# Shaping a nanobody for an RNase H domain

How does a binder cover a greasy surface that has charges in its midst? This site, on an RNase H type-1 domain-containing protein from a Zixibacteria bacterium, mixes leucines, methionines and phenylalanines with glutamates and lysines, and burying a charge without a partner is costly.

Target: MECFFTSFIREKVSEDGKNALISFTIPDHGIVFRASFKGTVKEVEYAALLALLEFVELNPQLFKNKTLEIYSDSFTLVNQVNRRMYCSKDLEPFRNMALLMQKKIPYSLNLIPVTDNPAMQAIGIANA

Starting nanobody: QVQLQESGGGLVQAGGSLRLSCAASGRTDNIYSMGWFRQAPGTEREFVAAILWLVGVAYYADSVKGRFTISIDKAKNTVYLQMNSLKPEDTAVYYCAARSFDSGGNLYEYWGQGTQVTVSS

Folding the sequences together gives this model.
């Protein structure tokens, strides 16, 4: 089952202080998720992944007996989670949680170009 | 390591509102997410709402979407559940639950004692 996620940092912070958008999509279920929040560039990328994984755990009947193929357009995040790259102390709790959840949710994490990521379309500029 | 204390339950007429609170204490620096679950007599405990502590992303069961709102106050280590447009079907014991970064594979490891919500017709 294919899952996609992405994040986007606004150049201009909105009036409520939120500077970031996250999105994930699960096309087989017609699921589109969007959220805004306040965070750093690196935290936003992990926030999108962890939001997807929490959604899967909260909706077990949708994902029963499924292996997830999760796609990200973040080279650094993909290689940190796959243990191919150093993960800084500030990001270790996020990376470690994604790995802990992998013990319960069978998933792979794969890199794709941003132009091929359907979660980027779900962000939508008008819905920022 | 984490202790959870619910408050705000009670008796309310259908169409009314209640606000539940859950204060966390102990090792609260490791909280990953907090949520609300409920259980009516003779049923399994069911998910109501959850919020990711770090980023403030909230999730709702379909049965409560648009009526219930979950929020956090990080300074007080407290999660709230605002329940509007209450129905008799919302009658249950409501449990606060928390998940930490070191929870050992359980989705929610820490649970409060529960607070009764009763909605009369």
């Amino acid at each position: 089952m294919e899952c996609f996620f992405t994040s986007f940092i606004r150049e201009k912070v909105s009036e409520d202080g939120k500077n970031a958008l996250i999105s994930f999509t699960i096309p087989d279920h017609g699921i589109v998720f969007r959220a805004s929040f306040k965070g750093t560039v690196k935290e936003v990328e992990y926030a999108a992944l962890l939001a997807l994984l929490e959604f899967v755990e909260l909706n077990p009947q949708l994902f029963k007996n499924k292996t997830l193929e999760i796609y990200s357009d973040s080279f650094t995040l993909v290689n940190q989670v796959n243990r191919r790259m150093y993960c800084s102390k500030d990001l270790e709790p996020f990376r470690n949680m994604a790995l802990l959840m992998q013990k319960k949710i069978p998933y792979s994490l794969n890199l794709i170009p941003v132009t091929d990521n359907p979660a980027m379309q779900a962000i939508g500029i008008a819905n920022a | 390591q984490v202790q959870l204390q619910e408050s705000g339950g009670g008796l309310v007429q259908a169409g009314g509102s209640l606000r539940l609170s859950c204060a966390a204490s102990g090792r609260t620096d490791n909280i990953y997410s907090m949520g609300w679950f409920r259980q009516a007599p003779g049923t399994e405990r069911e998910f109501v709402a959850a919020i990711l502590w770090l980023v403030g992303v909230a999730y709702y069961a379909d049965s409560v979407k648009g009526r219930f709102t979950i929020s956090i106050d990080k300074a007080k280590n407290t999660v709230y559940l605002q329940m509007n447009s209450l129905k008799p079907e919302d009658t249950a014991v409501y449990y606060c639950a928390a998940r930490s970064f070191d929870s050992g594979g359980n989705l929610y490891e820490y649970w409060g004692q529960g607070t009764q919500v009763t909605v009369s017709s």

All structures and outcomes here are computed, not measured. Numbering is sequential along each chain, not by an antibody scheme. Edits are always to the nanobody, and the parent is the best design so far.

## Mutant 1

S33 in CDR1 hydrogen-bonds to target E54. Y59 in CDR2 packs on target F33, A51, E54 and L58 and hydrogen-bonds to A51's backbone. If the parent acquires S33R+Y59K, which way does binding move?

Prediction: Sharply downward, with no reliable pose. Long cations may fit poorly here despite the nearby glutamate.

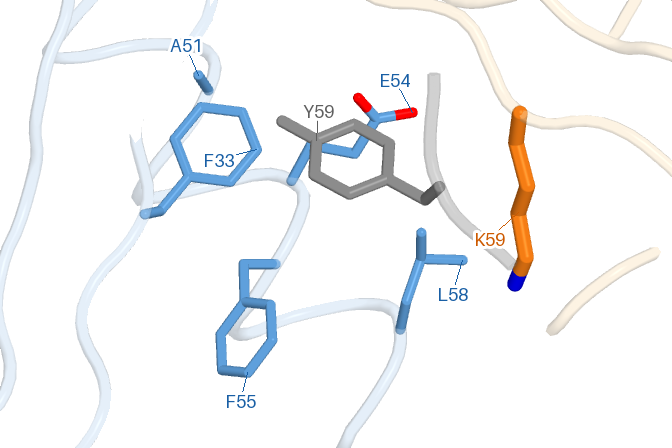
Y59K near target F33, A51, E54 and L58, with the old side chain gray, the new orange and the target blue. Dashes in these pictures mark polar contacts in a single prediction; the description keeps to bonds found in a majority of the models.

## Mutant 2

L52 in CDR2 touches target L50, A51 and E54, while F101 in CDR3 rests on target M97. For L52R+Y59F+F101L, what is the direction of any change?

Prediction: Binding deteriorates, and the pose is uncertain. Burying arginine or losing Y59's hydroxyl could each contribute.

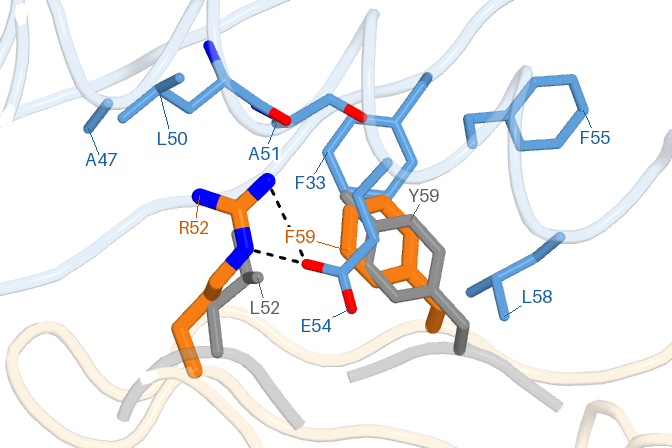
Y59F and L52R near target F33, L50, A51 and E54.

## Mutant 3

Y32 in CDR1 covers target L50 and M97, A50 in CDR2 grazes target L58, and Y108 in CDR3 touches L58 and hydrogen-bonds to target E54. After Y32N+A50L+Y108F, how well does the nanobody bind?

Prediction: Probably far less well, with no dependable pose. Asparagine may cover too little, or leucine may crowd the interface.

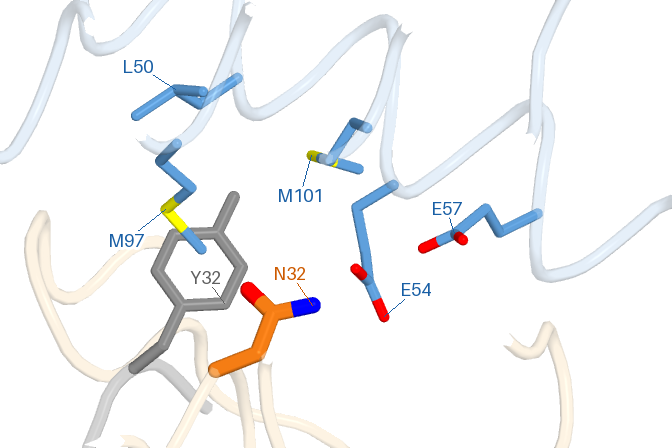
Y32N near target L50, E54 and M97.

## Mutant 4

In CDR3, R99 forms salt bridges with target E54 and E57 and touches target M101; S100 grazes target M97. Where would R99K+S100M take binding?

Prediction: Probably nowhere, so the parent stays. Lysine keeps both bridges and methionine still only grazes M97, suggesting that either cation serves at 99.

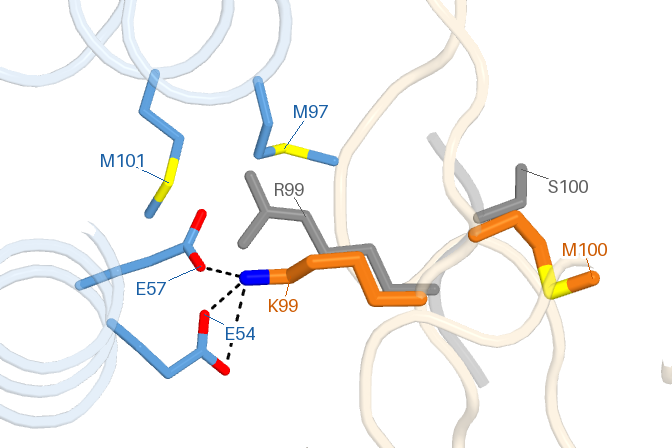
R99K and S100M near target E54, E57 and M97.

## Mutant 5

In CDR2, V55 touches target A47, and V57 touches target I22 and F33. Which direction does binding take with V55I+V57I+R99K?

Prediction: Upward, and this becomes the parent. I55 reaches target F37, I57 adds target A35, and K99 keeps both bridges, although S33 loses its hydrogen bond. The larger isoleucines plausibly fill space against the target's strands.

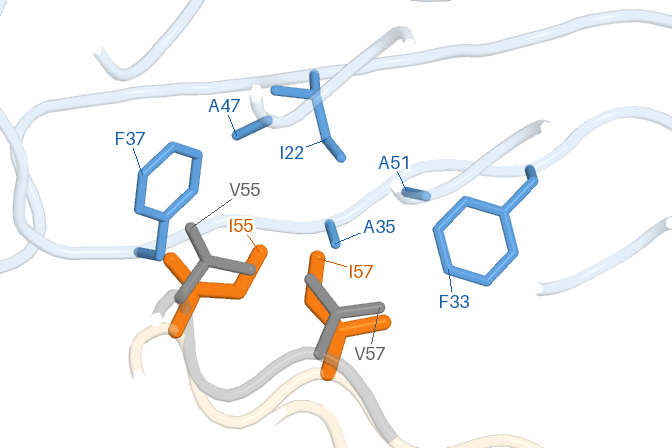
V57I and V55I near target I22, F33, A35 and F37.

## Mutant 6

S33 now only grazes target E54, Y59 keeps its contacts and adds target F55, and F101 lies on target P93, F94 and M97. How does S33K+Y59D+F101I fare?

Prediction: Probably much worse, and no convincing pose emerges. Aspartate in place of a well-packed ring beside E54 is one likely liability.

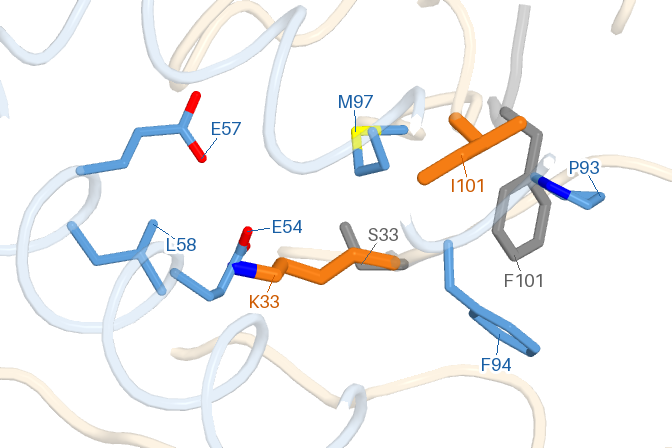
F101I and S33K, overlaid on the parent's pose, near target E54, F94 and M97.

## Mutant 7

Y32 covers target L50 and M97; Y108 hydrogen-bonds to target E54 and touches target E57 and L58. Should the parent acquire Y32L+Y108R, how would binding move?

Prediction: Upward, most likely, and both edits carry forward. The pose shifts: L32 meets target M97 and M101, S33 regains its bond to E54, and R108 has no lasting contact. These contacts do not clearly explain the gain.

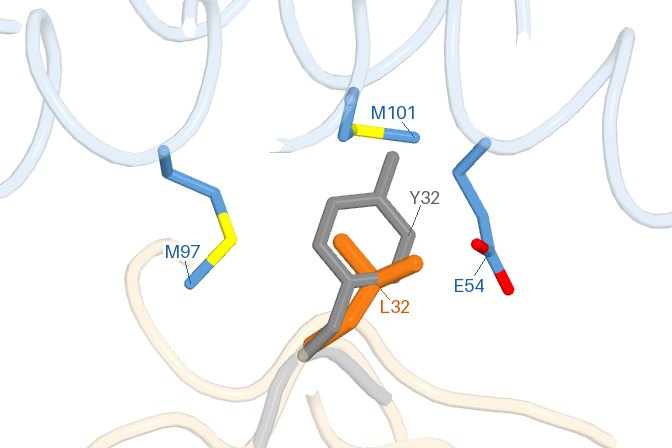
Y32L, with the old binder overlaid on the new pose, near target E54, M97 and M101.

## Mutant 8

S33 bonds to target E54. In CDR3, G105 grazes target L100 and K103, and L107 packs on target E57 and K104. Which way does S33T+G105T+L107K send binding?

Prediction: Steeply downward, without a trustworthy pose. Lysine might be repelled by target K104, but either threonine could be responsible.

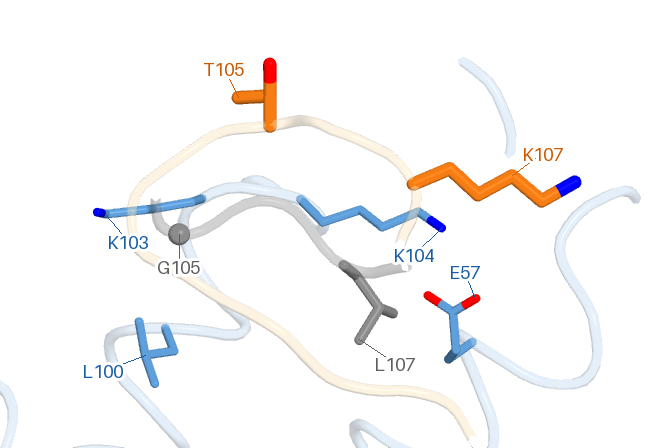
L107K and G105T, overlaid on the parent's pose, near target E57, L100, K103 and K104.

## Mutant 9

L52 sits on target L50, A51 and E54, and I55 on target F37, A47, L50 and F94. How well does L52A+I55F bind?

Prediction: Probably far less well. F55 adds target E43 and Y46, but A52 loses steady contact. Extra contacts at the edge apparently cannot repay a central gap, though the ring itself may also fit badly.

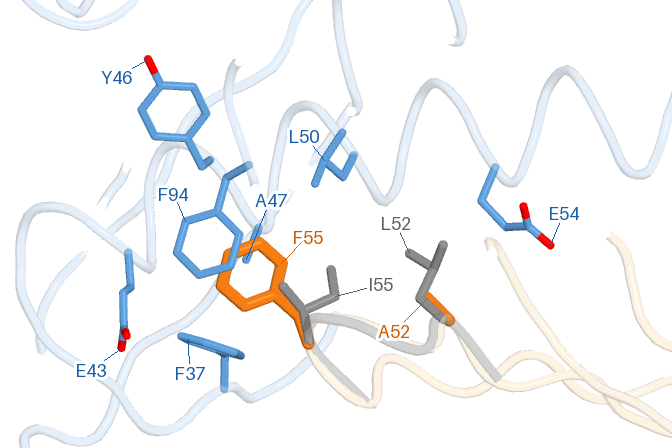
I55F and L52A near target F37, Y46, L50 and E54.

## Mutant 10

N30 in CDR1 brushes target M97 and L100; S33 and G105 sit as before. If the parent gains N30S+S33T+G105T, where does binding go?

Prediction: Far downward. S30 loses touch and T105 packs on target L100 and K103. T33 presses on target E54 without hydrogen-bonding, perhaps because its methyl crowds the site.

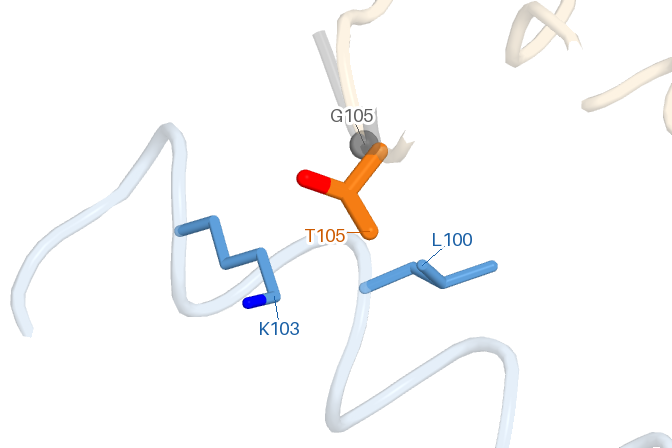
G105T near target L100 and K103.

## Mutant 11

N30 is peripheral, Y59 bonds to target A51's backbone, and K99 pairs with target E54. What direction does binding take with N30M+Y59L+K99E?

Prediction: It deteriorates greatly. M30 only grazes target L100, L59 loses the backbone bond and target F55, and E99 lies close to target E54 and E57. Charge repulsion probably compounds the lost packing.

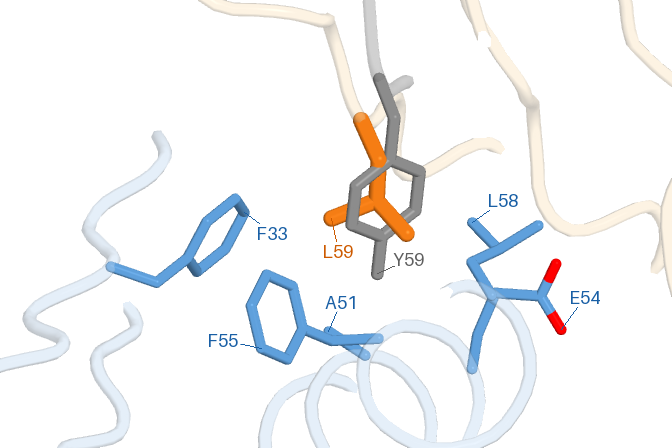
Y59L near target F33, A51, F55 and L58.

## Mutant 12

L32 touches target M97 and M101. After L32Y, how well does the nanobody bind?

Prediction: Probably better, making this the parent. Tyrosine keeps both methionines, adds target L50 and E54, and hydrogen-bonds to their backbone; elsewhere, G104's backbone bonds to target K103. A ring with a polar tip seems to suit this spot. With Y32 restored, only Y108R separates this design from mutant 5, so that edit earns its own credit.

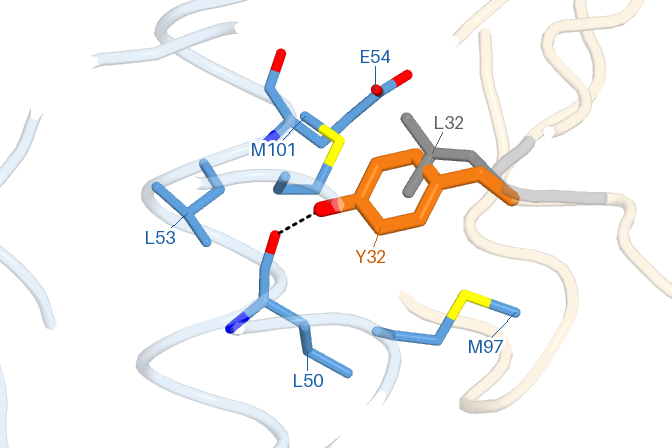
L32Y near target L50, E54, M97 and M101.

## Mutant 13

F101 now covers target M97, L100 and M101, while N106 in CDR3 grazes target K103. How would binding move with F101T+N106V?

Prediction: Downward, most likely. T101 retains only L100, V106 makes no steady contact, and G104's bond to K103 disappears. Threonine is probably too small for this patch.

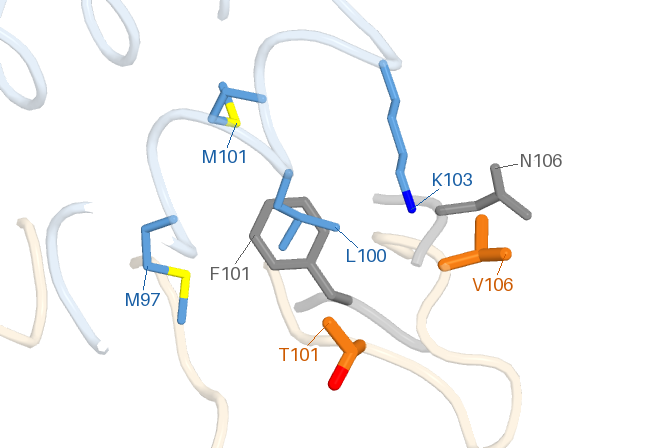
F101T and N106V near target M97, L100, M101 and K103.

## Mutant 14

The parent's S33 bonds to target E54, with F101 and N106 as just described. Which way does binding change for S33T+F101T+N106V?

Prediction: Sharply downward. The drop exceeds mutant 13's, implicating S33T. T33 keeps the hydrogen bond but presses on E54, and Y32 loses its bond to target L50's backbone, consistent with crowding.

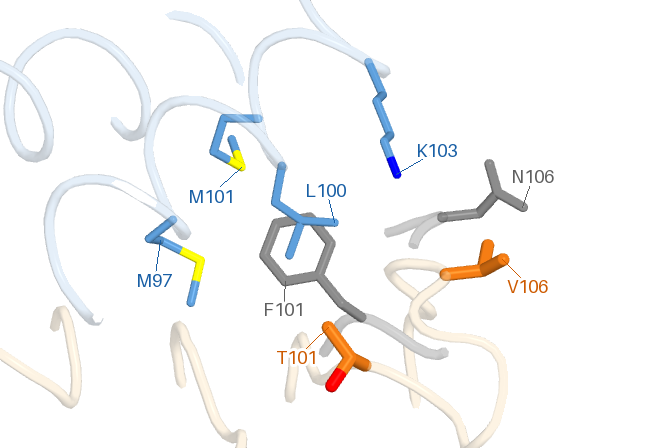
F101T and N106V near target M97, L100, M101 and K103.

## Mutant 15

Y32 spans target L50, E54, M97 and M101. How well does Y32G bind?

Prediction: Probably much less well. Glycine merely brushes M97, giving up the ring's packing and hydrogen bonds, and it may also loosen CDR1.

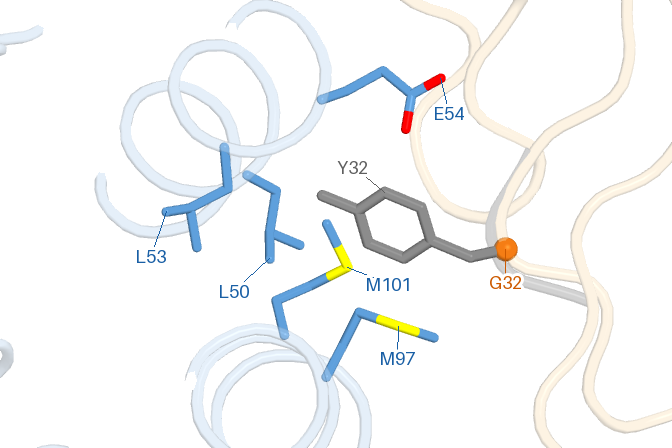
Y32G near target L50, E54, M97 and M101.

## Mutant 16

S33 bonds to target E54, and the backbone of G104 in CDR3 to target K103. Where would S33T+G104T move binding?

Prediction: Far downward. T104 preserves its backbone bond, but T33 packs on E54 without bonding, and K99 loses its bridge to E54. Threonine at 33 again seems to disturb that glutamate's partners.

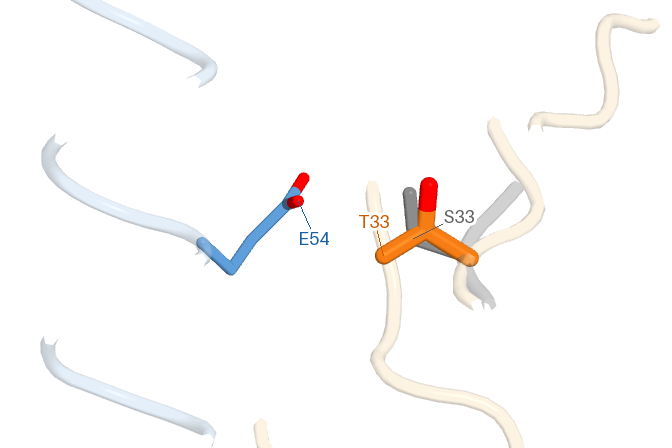
S33T near target E54.

## Mutant 17

F101 covers target M97, L100 and M101. For F101T alone, in which direction does binding change?

Prediction: Downward. T101 holds only L100, G104 loses its bond to target K103, and L107 leaves target E57. The ring may also brace CDR3, and its loss suffices to explain mutant 13.

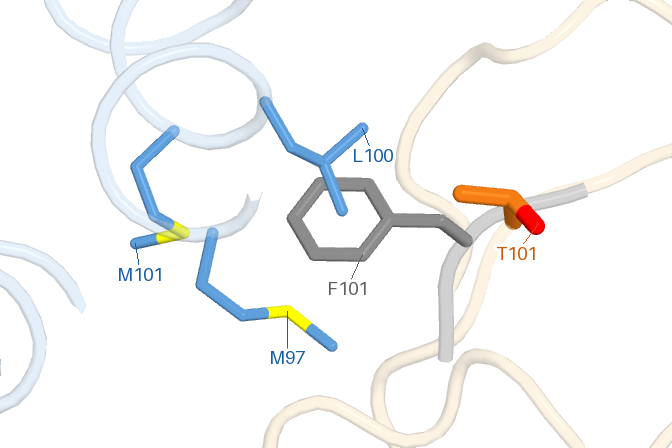
F101T near target M97, L100 and M101.

## What the target wants

The best design is mutant 12, carrying V55I+V57I+R99K+Y108R. It is predicted to bind far better than the start, with a confidently modelled interface.

Final nanobody: QVQLQESGGGLVQAGGSLRLSCAASGRTDNIYSMGWFRQAPGTEREFVAAILWLIGIAYYADSVKGRFTISIDKAKNTVYLQMNSLKPEDTAVYYCAAKSFDSGGNLREYWGQGTQVTVSS

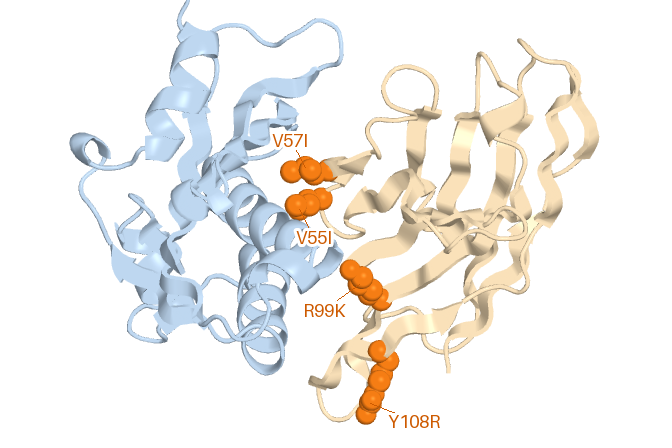
The final complex, target pale blue and nanobody pale orange, with side chains that differ from the start as orange spheres.

The predictions favor surrounding target E54 with compatible partners: tyrosine at binder position 32, serine at 33, and lysine or arginine at 99, which also pairs with target E57. Around these they favor hydrophobic cover: leucine at 52 on the target helix, isoleucines at 55 and 57 against its strands, and phenylalanine at 101 over target M97, L100 and M101. Tyrosine at 59 supplies both packing and a backbone bond, though it is never tested alone. Arginine at 108 is preferred to tyrosine, for reasons the contacts leave unclear.

The predictions argue most clearly against shrinking 32 or 101 and against threonine at 33. Combined edits also caution against long cations at 33, an acid at 99, and replacing L52 or Y59.